# Shaping a nanobody against a Mucorales enzyme

The target is a putative gamma-glutamylcyclotransferase from Mucorales, possibly one domain of it. Its site is mostly helices and loops, mixing aromatic and charged side chains.

Target sequence: MASAFFYGTLMSDDVLLRVLCGPYATPDIKQQKKDALQLRPASLIGHQRFALKGLPFPGIIRTKSEDQVRGILCEGLNANDVMRLDEFEGPEYDRSTAAAMVDGQRVPCQVYLWIGGEQHLESHDWELEGFVKGALVDWLKDRSEFNMSDTLDI

Starting nanobody: DVQLVESGGGLVQPGGSLRLSCAASGFTSSSERVSWFRQAPGKEREFIGAIFLAIGIIYYAVSEKGRFTISRDNSKNTLYLQMNSLRPEDTAVYYCAAAAGFGKSIRESSFPYWGQGTLVTVSS

The predicted pose of the binder on its target:
Amino acid sequence: MASAFFYGTLMSDDVLLRVLCGPYATPDIKQQKKDALQLRPASLIGHQRFALKGLPFPGIIRTKSEDQVRGILCEGLNANDVMRLDEFEGPEYDRSTAAAMVDGQRVPCQVYLWIGGEQHLESHDWELEGFVKGALVDWLKDRSEFNMSDTLDI
Amino acid sequence: DVQLVESGGGLVQPGGSLRLSCAASGFTSSSERVSWFRQAPGKEREFIGAIFLAIGIIYYAVSEKGRFTISRDNSKNTLYLQMNSLRPEDTAVYYCAAAAGFGKSIRESSFPYWGQGTLVTVSS
Repeated sequence: MASAFFYGTLMSDDVLLRVLCGPYATPDIKQQKKDALQLRPASLIGHQRFALKGLPFPGIIRTKSEDQVRGILCEGLNANDVMRLDEFEGPEYDRSTAAAMVDGQRVPCQVYLWIGGEQHLESHDWELEGFVKGALVDWLKDRSEFNMSDTLDI
Repeated sequence: DVQLVESGGGLVQPGGSLRLSCAASGFTSSSERVSWFRQAPGKEREFIGAIFLAIGIIYYAVSEKGRFTISRDNSKNTLYLQMNSLRPEDTAVYYCAAAAGFGKSIRESSFPYWGQGTLVTVSS
């Protein structure tokens, strides 16, 4: 079992469970997966999170030891889960070892570091609320303006 | 056989609007990410925006934010790119692309499926 620290879009249960469970999982299967995980508020020391230029998701890099990022520690990930997370994150991120602080304890974990170049970092942090409000609002607007149906045929 | 077919390109005056369509069929999974790219003469393909079909999240390159809107038909077989306030620098071939996997990468190499493209010319 592996542990990962989430600081961006994977803090959304919708995104996380879609990644781990795939496109056809029922709500019951997604709930069973979530129940097998332990998700706790945590801090990642020695790192700093940034918004990315032109993208709705953030990047994190290693910085000074006094820096920290608030996020979610996810425990109970199996090998297939990690493979799916690696695929989701893509080549602009690298999975690296780190330690999260949870309830005053250091917990070993993995973190997806931005390796797409520092020139792509904004000078400011990223907020999950901004992603949810922006992307979710656009999605709801599309539904109200168009009579949406099921997913594409495959 | 996965097929993506763009349509709706043409000549438009600066400040005008144009709606592009992407008709999609033949996918083996409903988890696809569908994206719009464009390629201006002599330039590399440029990411415009994408939709995560399973969760309905849409996102855009910052340079296009506020002028371009991605949407889908209720039939779910067609995606649209609404382009407003068009400028001469928007002249390009516009491509619809898709990836079977659910992922964050905007690199063109992360999209195995491509349409033929539709030409948009913004000129007075």

Numbering is sequential along each chain, not an antibody scheme. However believable, all structures and outcomes here are computed, not measured.

Initially, the binder's CDR3 loop supplies much of the interface: F102 lies against target R18, V19 and F88, while K104 and R107 form salt bridges with target E89 and E92. In CDR2, Y59 rests on target P56 and F57.

## I55->L and G56->I

Problem: What follows from I55->L and G56->I, which add hydrocarbon to CDR2?

Solution: Predicted binding is about the same, so neither mutation stays. Both positions previously grazed target W139. In a shifted pose, binder L55 rests on it and I56 reaches target D142 and F146, without evident benefit.

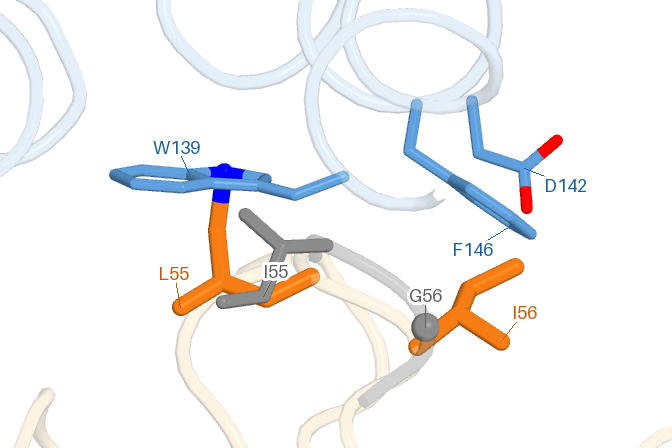
I55->L and G56->I near target W139, D142 and F146, with old side chains gray, new ones orange and target residues blue. Here and below, any dashes link polar atoms that lie close in one sampled model; the description keeps to bonds found in a majority of the models.

## I55->Y and R107->V

Problem: How does a candidate fare with aromatic I55->Y in CDR2 and charge-removing R107->V in CDR3?

Solution: Predicted binding hardly changes, and the starting design remains. Position 55 trades faint contact with target V15 and W139 for faint contact with R18 and F88. Valine loses arginine's hold on target P91 and E92; the contacts do not explain why this is tolerated.

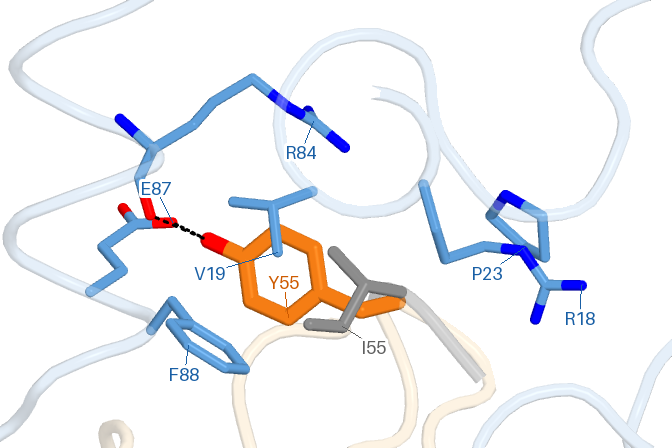
I55->Y amid target R18, V19, E87 and F88.

## F52->W and I55->L

Problem: What happens in CDR2 when F52->W enlarges a ring and I55->L moves a branch?

Solution: Predicted binding is stronger, making this the best design so far. Binder F52 had no lasting contact, whereas W52 meets target F57 and F88, and binder L55 settles against target V15. The larger ring plausibly reaches this hydrophobic patch better, though neither mutation is tested alone.

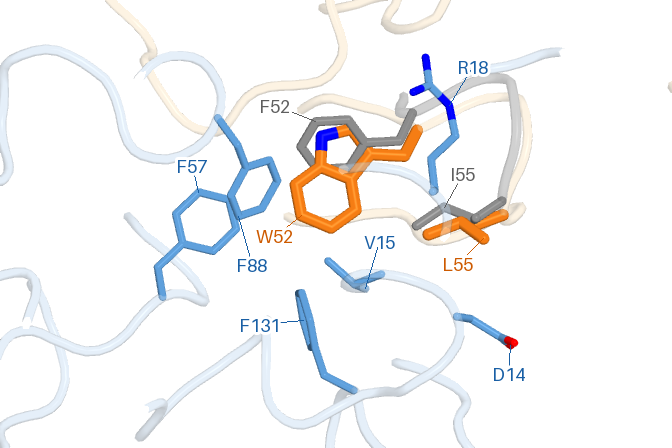
F52->W and I55->L beside target V15, F57 and F88.

## Y59->E and K104->D

Problem: How does the site receive two acids, Y59->E in CDR2 and K104->D in CDR3?

Solution: This is a far poorer predicted binder, dropped without a reliable pose. Binder Y59 had covered target P56 and F57, while K104 paired with target E89 and hydrogen-bonded to Y93. Aspartate may repel E89, and losing the tyrosine ring could add to the cost.

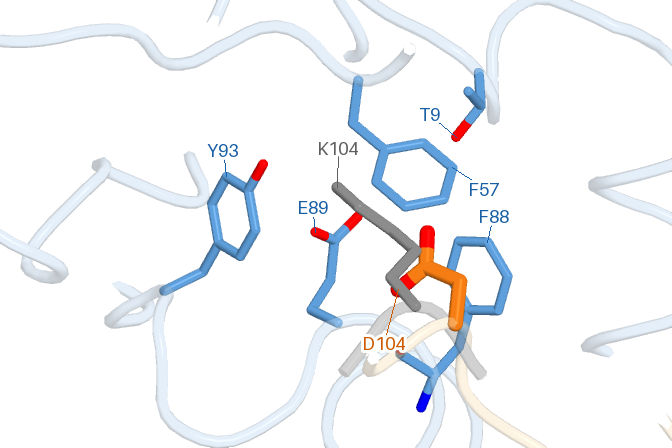
K104->D overlaid on the earlier pose, near target F57, F88, E89 and Y93.

## L55->V and I106->W

Problem: What if L55->V shrinks a CDR2 side chain while I106->W enlarges one in CDR3?

Solution: Predicted binding is much weaker, and both are discarded. The original residues touched target V15 and target L55, respectively. Valine may fall short or tryptophan may crowd the interface, but no trustworthy pose emerges to tell.

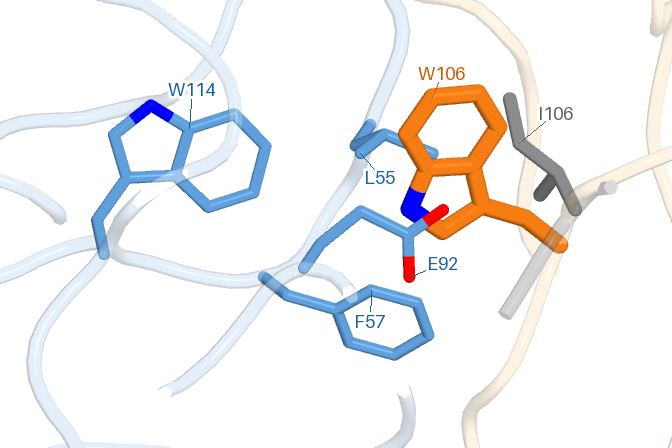
I106->W overlaid on the earlier pose, near target L55, F57 and E92.

## K104->Y and R107->L

Problem: What comes of neutralizing two CDR3 charges through K104->Y and R107->L?

Solution: The candidate is a much poorer predicted binder and is set aside, its placement uncertain. Neither salt bridge, to target E89 or E92, can survive. Since losing R107 was tolerated earlier, suspicion falls mainly on replacing the lysine.

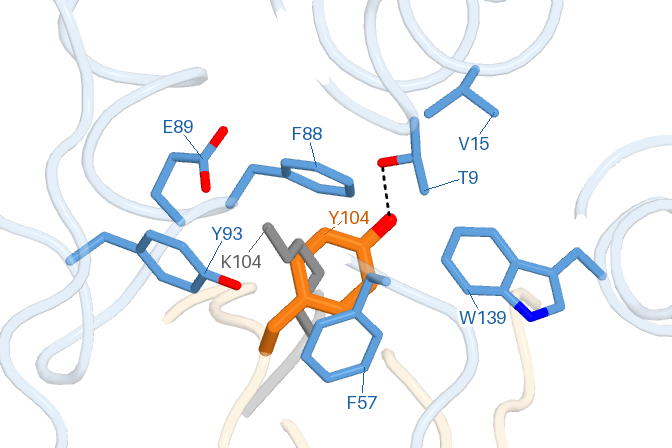
K104->Y among target F57, F88, E89 and Y93.

## F102->Y and G103->L

Problem: How does CDR3 respond to a hydroxyl from F102->Y and a side chain from G103->L?

Solution: Far weaker predicted binding rules the pair out, with no dependable pose. Binder F102 had leaned on target R18, V19 and F88, and G103 had skimmed F88. The extra bulk may not fit, or the loop may miss glycine's flexibility.

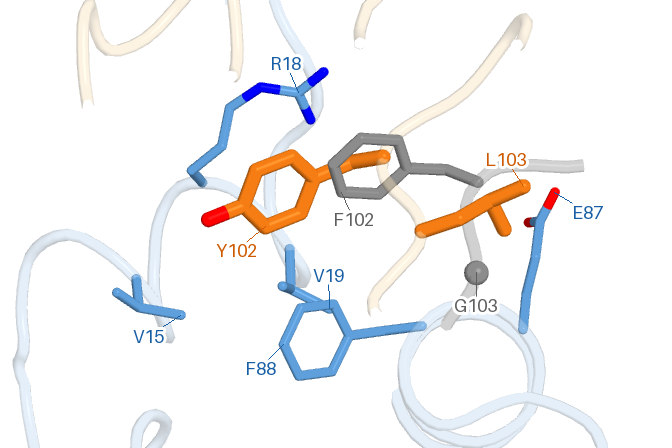
F102->Y and G103->L near target R18, V19 and F88.

## E32->R and G103->K

Problem: What does added positive charge do, through E32->R in CDR1 and G103->K in CDR3?

Solution: Predicted binding is far weaker, so neither is kept. Binder E32 had formed a salt bridge with target R18, which arginine would probably repel. Lysine also replaces the glycine beside target F88, and without a credible pose the cause stays open.

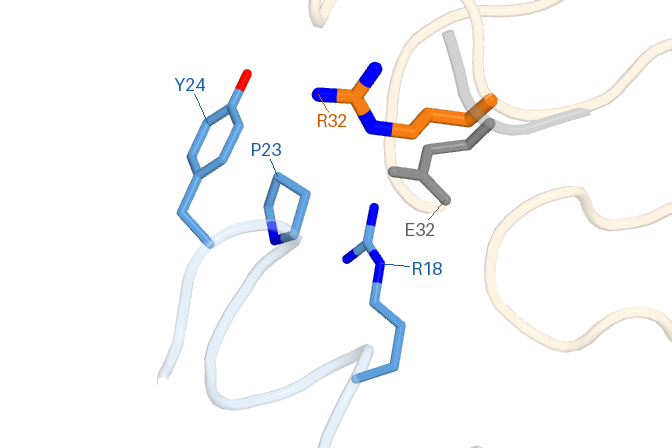
E32->R overlaid on the earlier pose, near target R18, P23 and Y24.

## W52->M and I57->M

Problem: How do two flexible methionines, W52->M and I57->M, serve CDR2?

Solution: They make a poorer predicted binder and are not retained. M57 adds target P56 and F57 to its contact with F131, but M52 loses target F88 and only brushes F57. Binder I106 also leaves target L55. The new packing apparently cannot offset these losses.

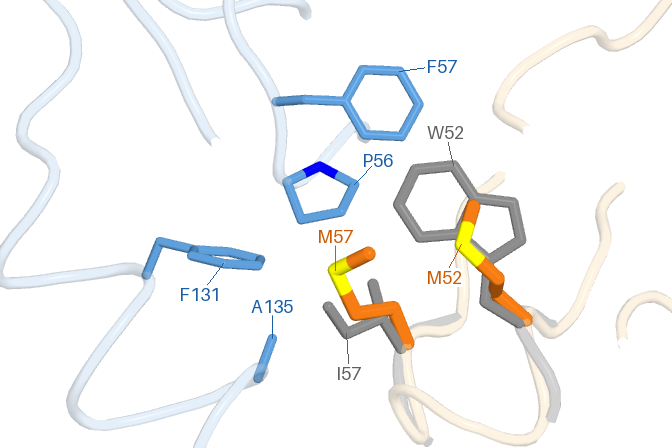
W52->M and I57->M beside target P56, F57, F131 and A135.

## F102->L and I106->V

Problem: What results from trimming CDR3 with F102->L and I106->V?

Solution: Stronger predicted binding makes this the best design so far. L102 keeps target R18 and F88 but releases V19, V106 still meets target L55, and binder K104 loses its hydrogen bond to target Y93. The pose shifts, but these contacts do not explain the gain.

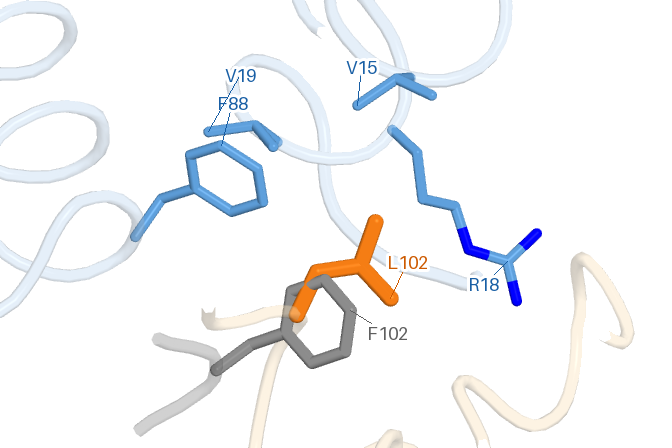
F102->L beside target V15, R18, V19 and F88.

## S31->I and G103->R

Problem: Where do S31->I in CDR1 and G103->R in CDR3 lead?

Solution: Predicted binding is essentially unchanged, and neither is adopted. Position 31 stays clear of the target, and R103 merely skims target E87 and F88. Elsewhere, binder I58 gains target W139 while binder S29 loses target Y24.

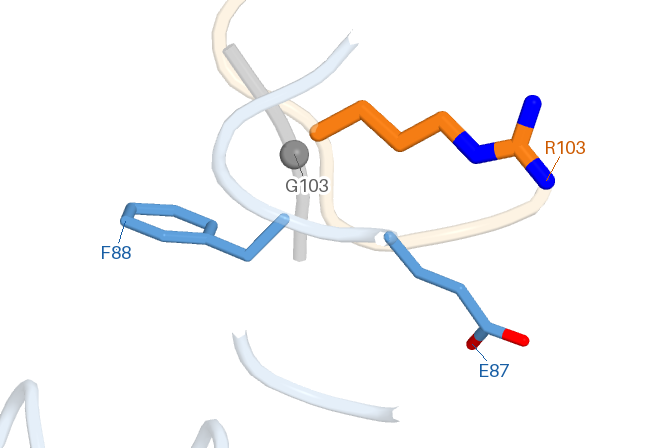
G103->R near target E87 and F88.

## S29->Y and W52->Y

Problem: What do two tyrosines, S29->Y in CDR1 and W52->Y in CDR2, bring?

Solution: Predicted binding is weaker, so both are left behind. Y29 keeps contact with target Y24 and adds a backbone hydrogen bond, but Y52 scarcely reaches target F57, where tryptophan sat. The smaller ring is the likelier cause.

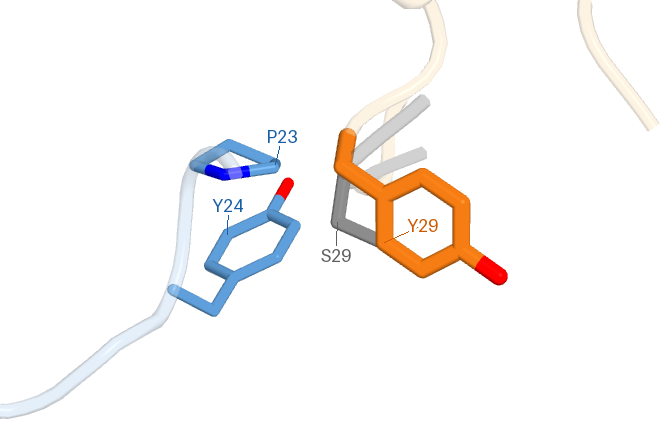
S29->Y beside target P23 and Y24.

## W52->F and I58->T

Problem: What if CDR2 takes the reversion W52->F together with polar I58->T?

Solution: The result is a far poorer predicted binder, which is discarded. F52 loses target F57, and binder L55 moves from target V15 to L152. Position 58 stays marginal, grazing target D138 instead of L152. Again, tryptophan's reach seems to matter.

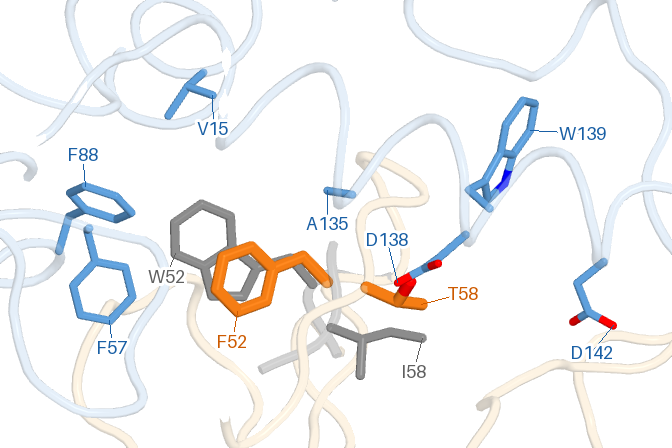
W52->F and I58->T with target V15, F57, F88 and D138.

## A99->Q and G101->T

Problem: How do the polar mutations A99->Q and G101->T affect CDR3?

Solution: This is a better predicted binder and becomes the best design so far. Neither old residue engaged the target steadily, nor does Q99. T101, offering a hydroxyl and a methyl, hydrogen-bonds to target E87 and nestles against it, while binder K104 regains its bond to target Y93. These contacts may explain the gain, though Q99 could act indirectly.

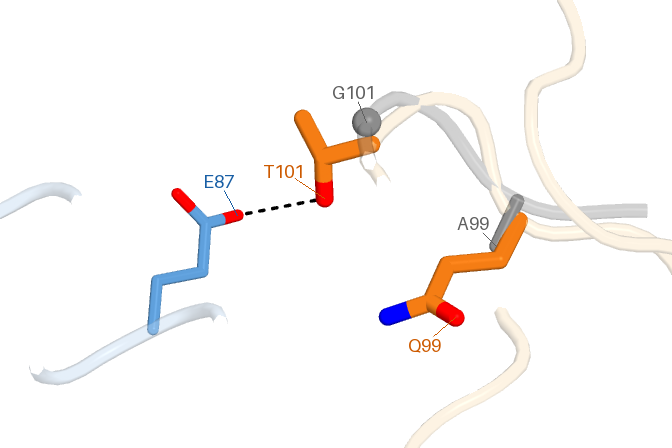
A99->Q and G101->T with target E87.

## G103->R and P112->D

Problem: What is the effect of opposite charges in CDR3, G103->R and P112->D?

Solution: Predicted binding is much weaker, and the pair is dropped. R103 gains a salt bridge to target E87, but binder W52 loses target V15 and binder R107 loses target P91. Position 112 has no steady contact either way. Because G103->R was tolerated before, the lost proline or the changed loop around the arginine may be responsible.

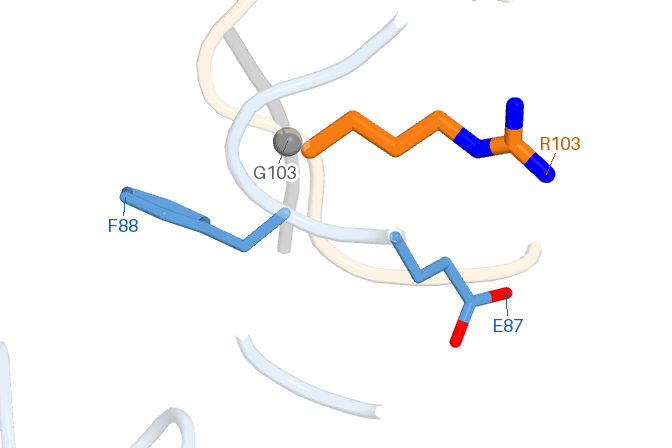
G103->R beside target E87 and F88.

## The resulting design

The overall best carries F52->W, I55->L, A99->Q, G101->T, F102->L and I106->V. It is a far better predicted binder than the start, with moderate confidence in its modelled interface.

Final nanobody: DVQLVESGGGLVQPGGSLRLSCAASGFTSSSERVSWFRQAPGKEREFIGAIWLALGIIYYAVSEKGRFTISRDNSKNTLYLQMNSLRPEDTAVYYCAAQATLGKSVRESSFPYWGQGTLVTVSS

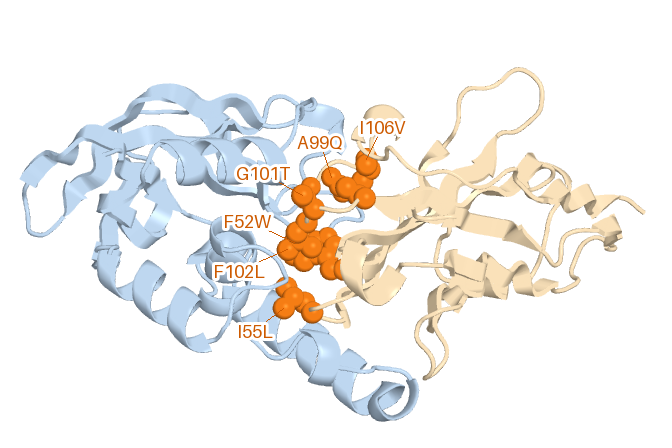
The whole final complex, target pale blue and binder pale orange, with side chains that differ from the start as orange spheres.

## What this target wants

The predictions favor a hydrophobic CDR2: tryptophan at 52 against target V15, F57 and F88, supported by binder L55, I57 and Y59. In CDR3, they favor modest aliphatic side chains at 102 and 106. Polar partners complete the interface, with binder E32 facing target R18, T101 facing target E87 and K104 facing target E89. Binder R107 pairs with target E92 but appears more dispensable.

Since mutations came in pairs, single-position lessons remain inferences. Still, the predictions argue against shrinking W52, replacing K104, reversing the charge at 32, or adding bulk at 102 and 106. Glycine remains the safest choice at 103, where no candidate carrying a replacement improves predicted binding.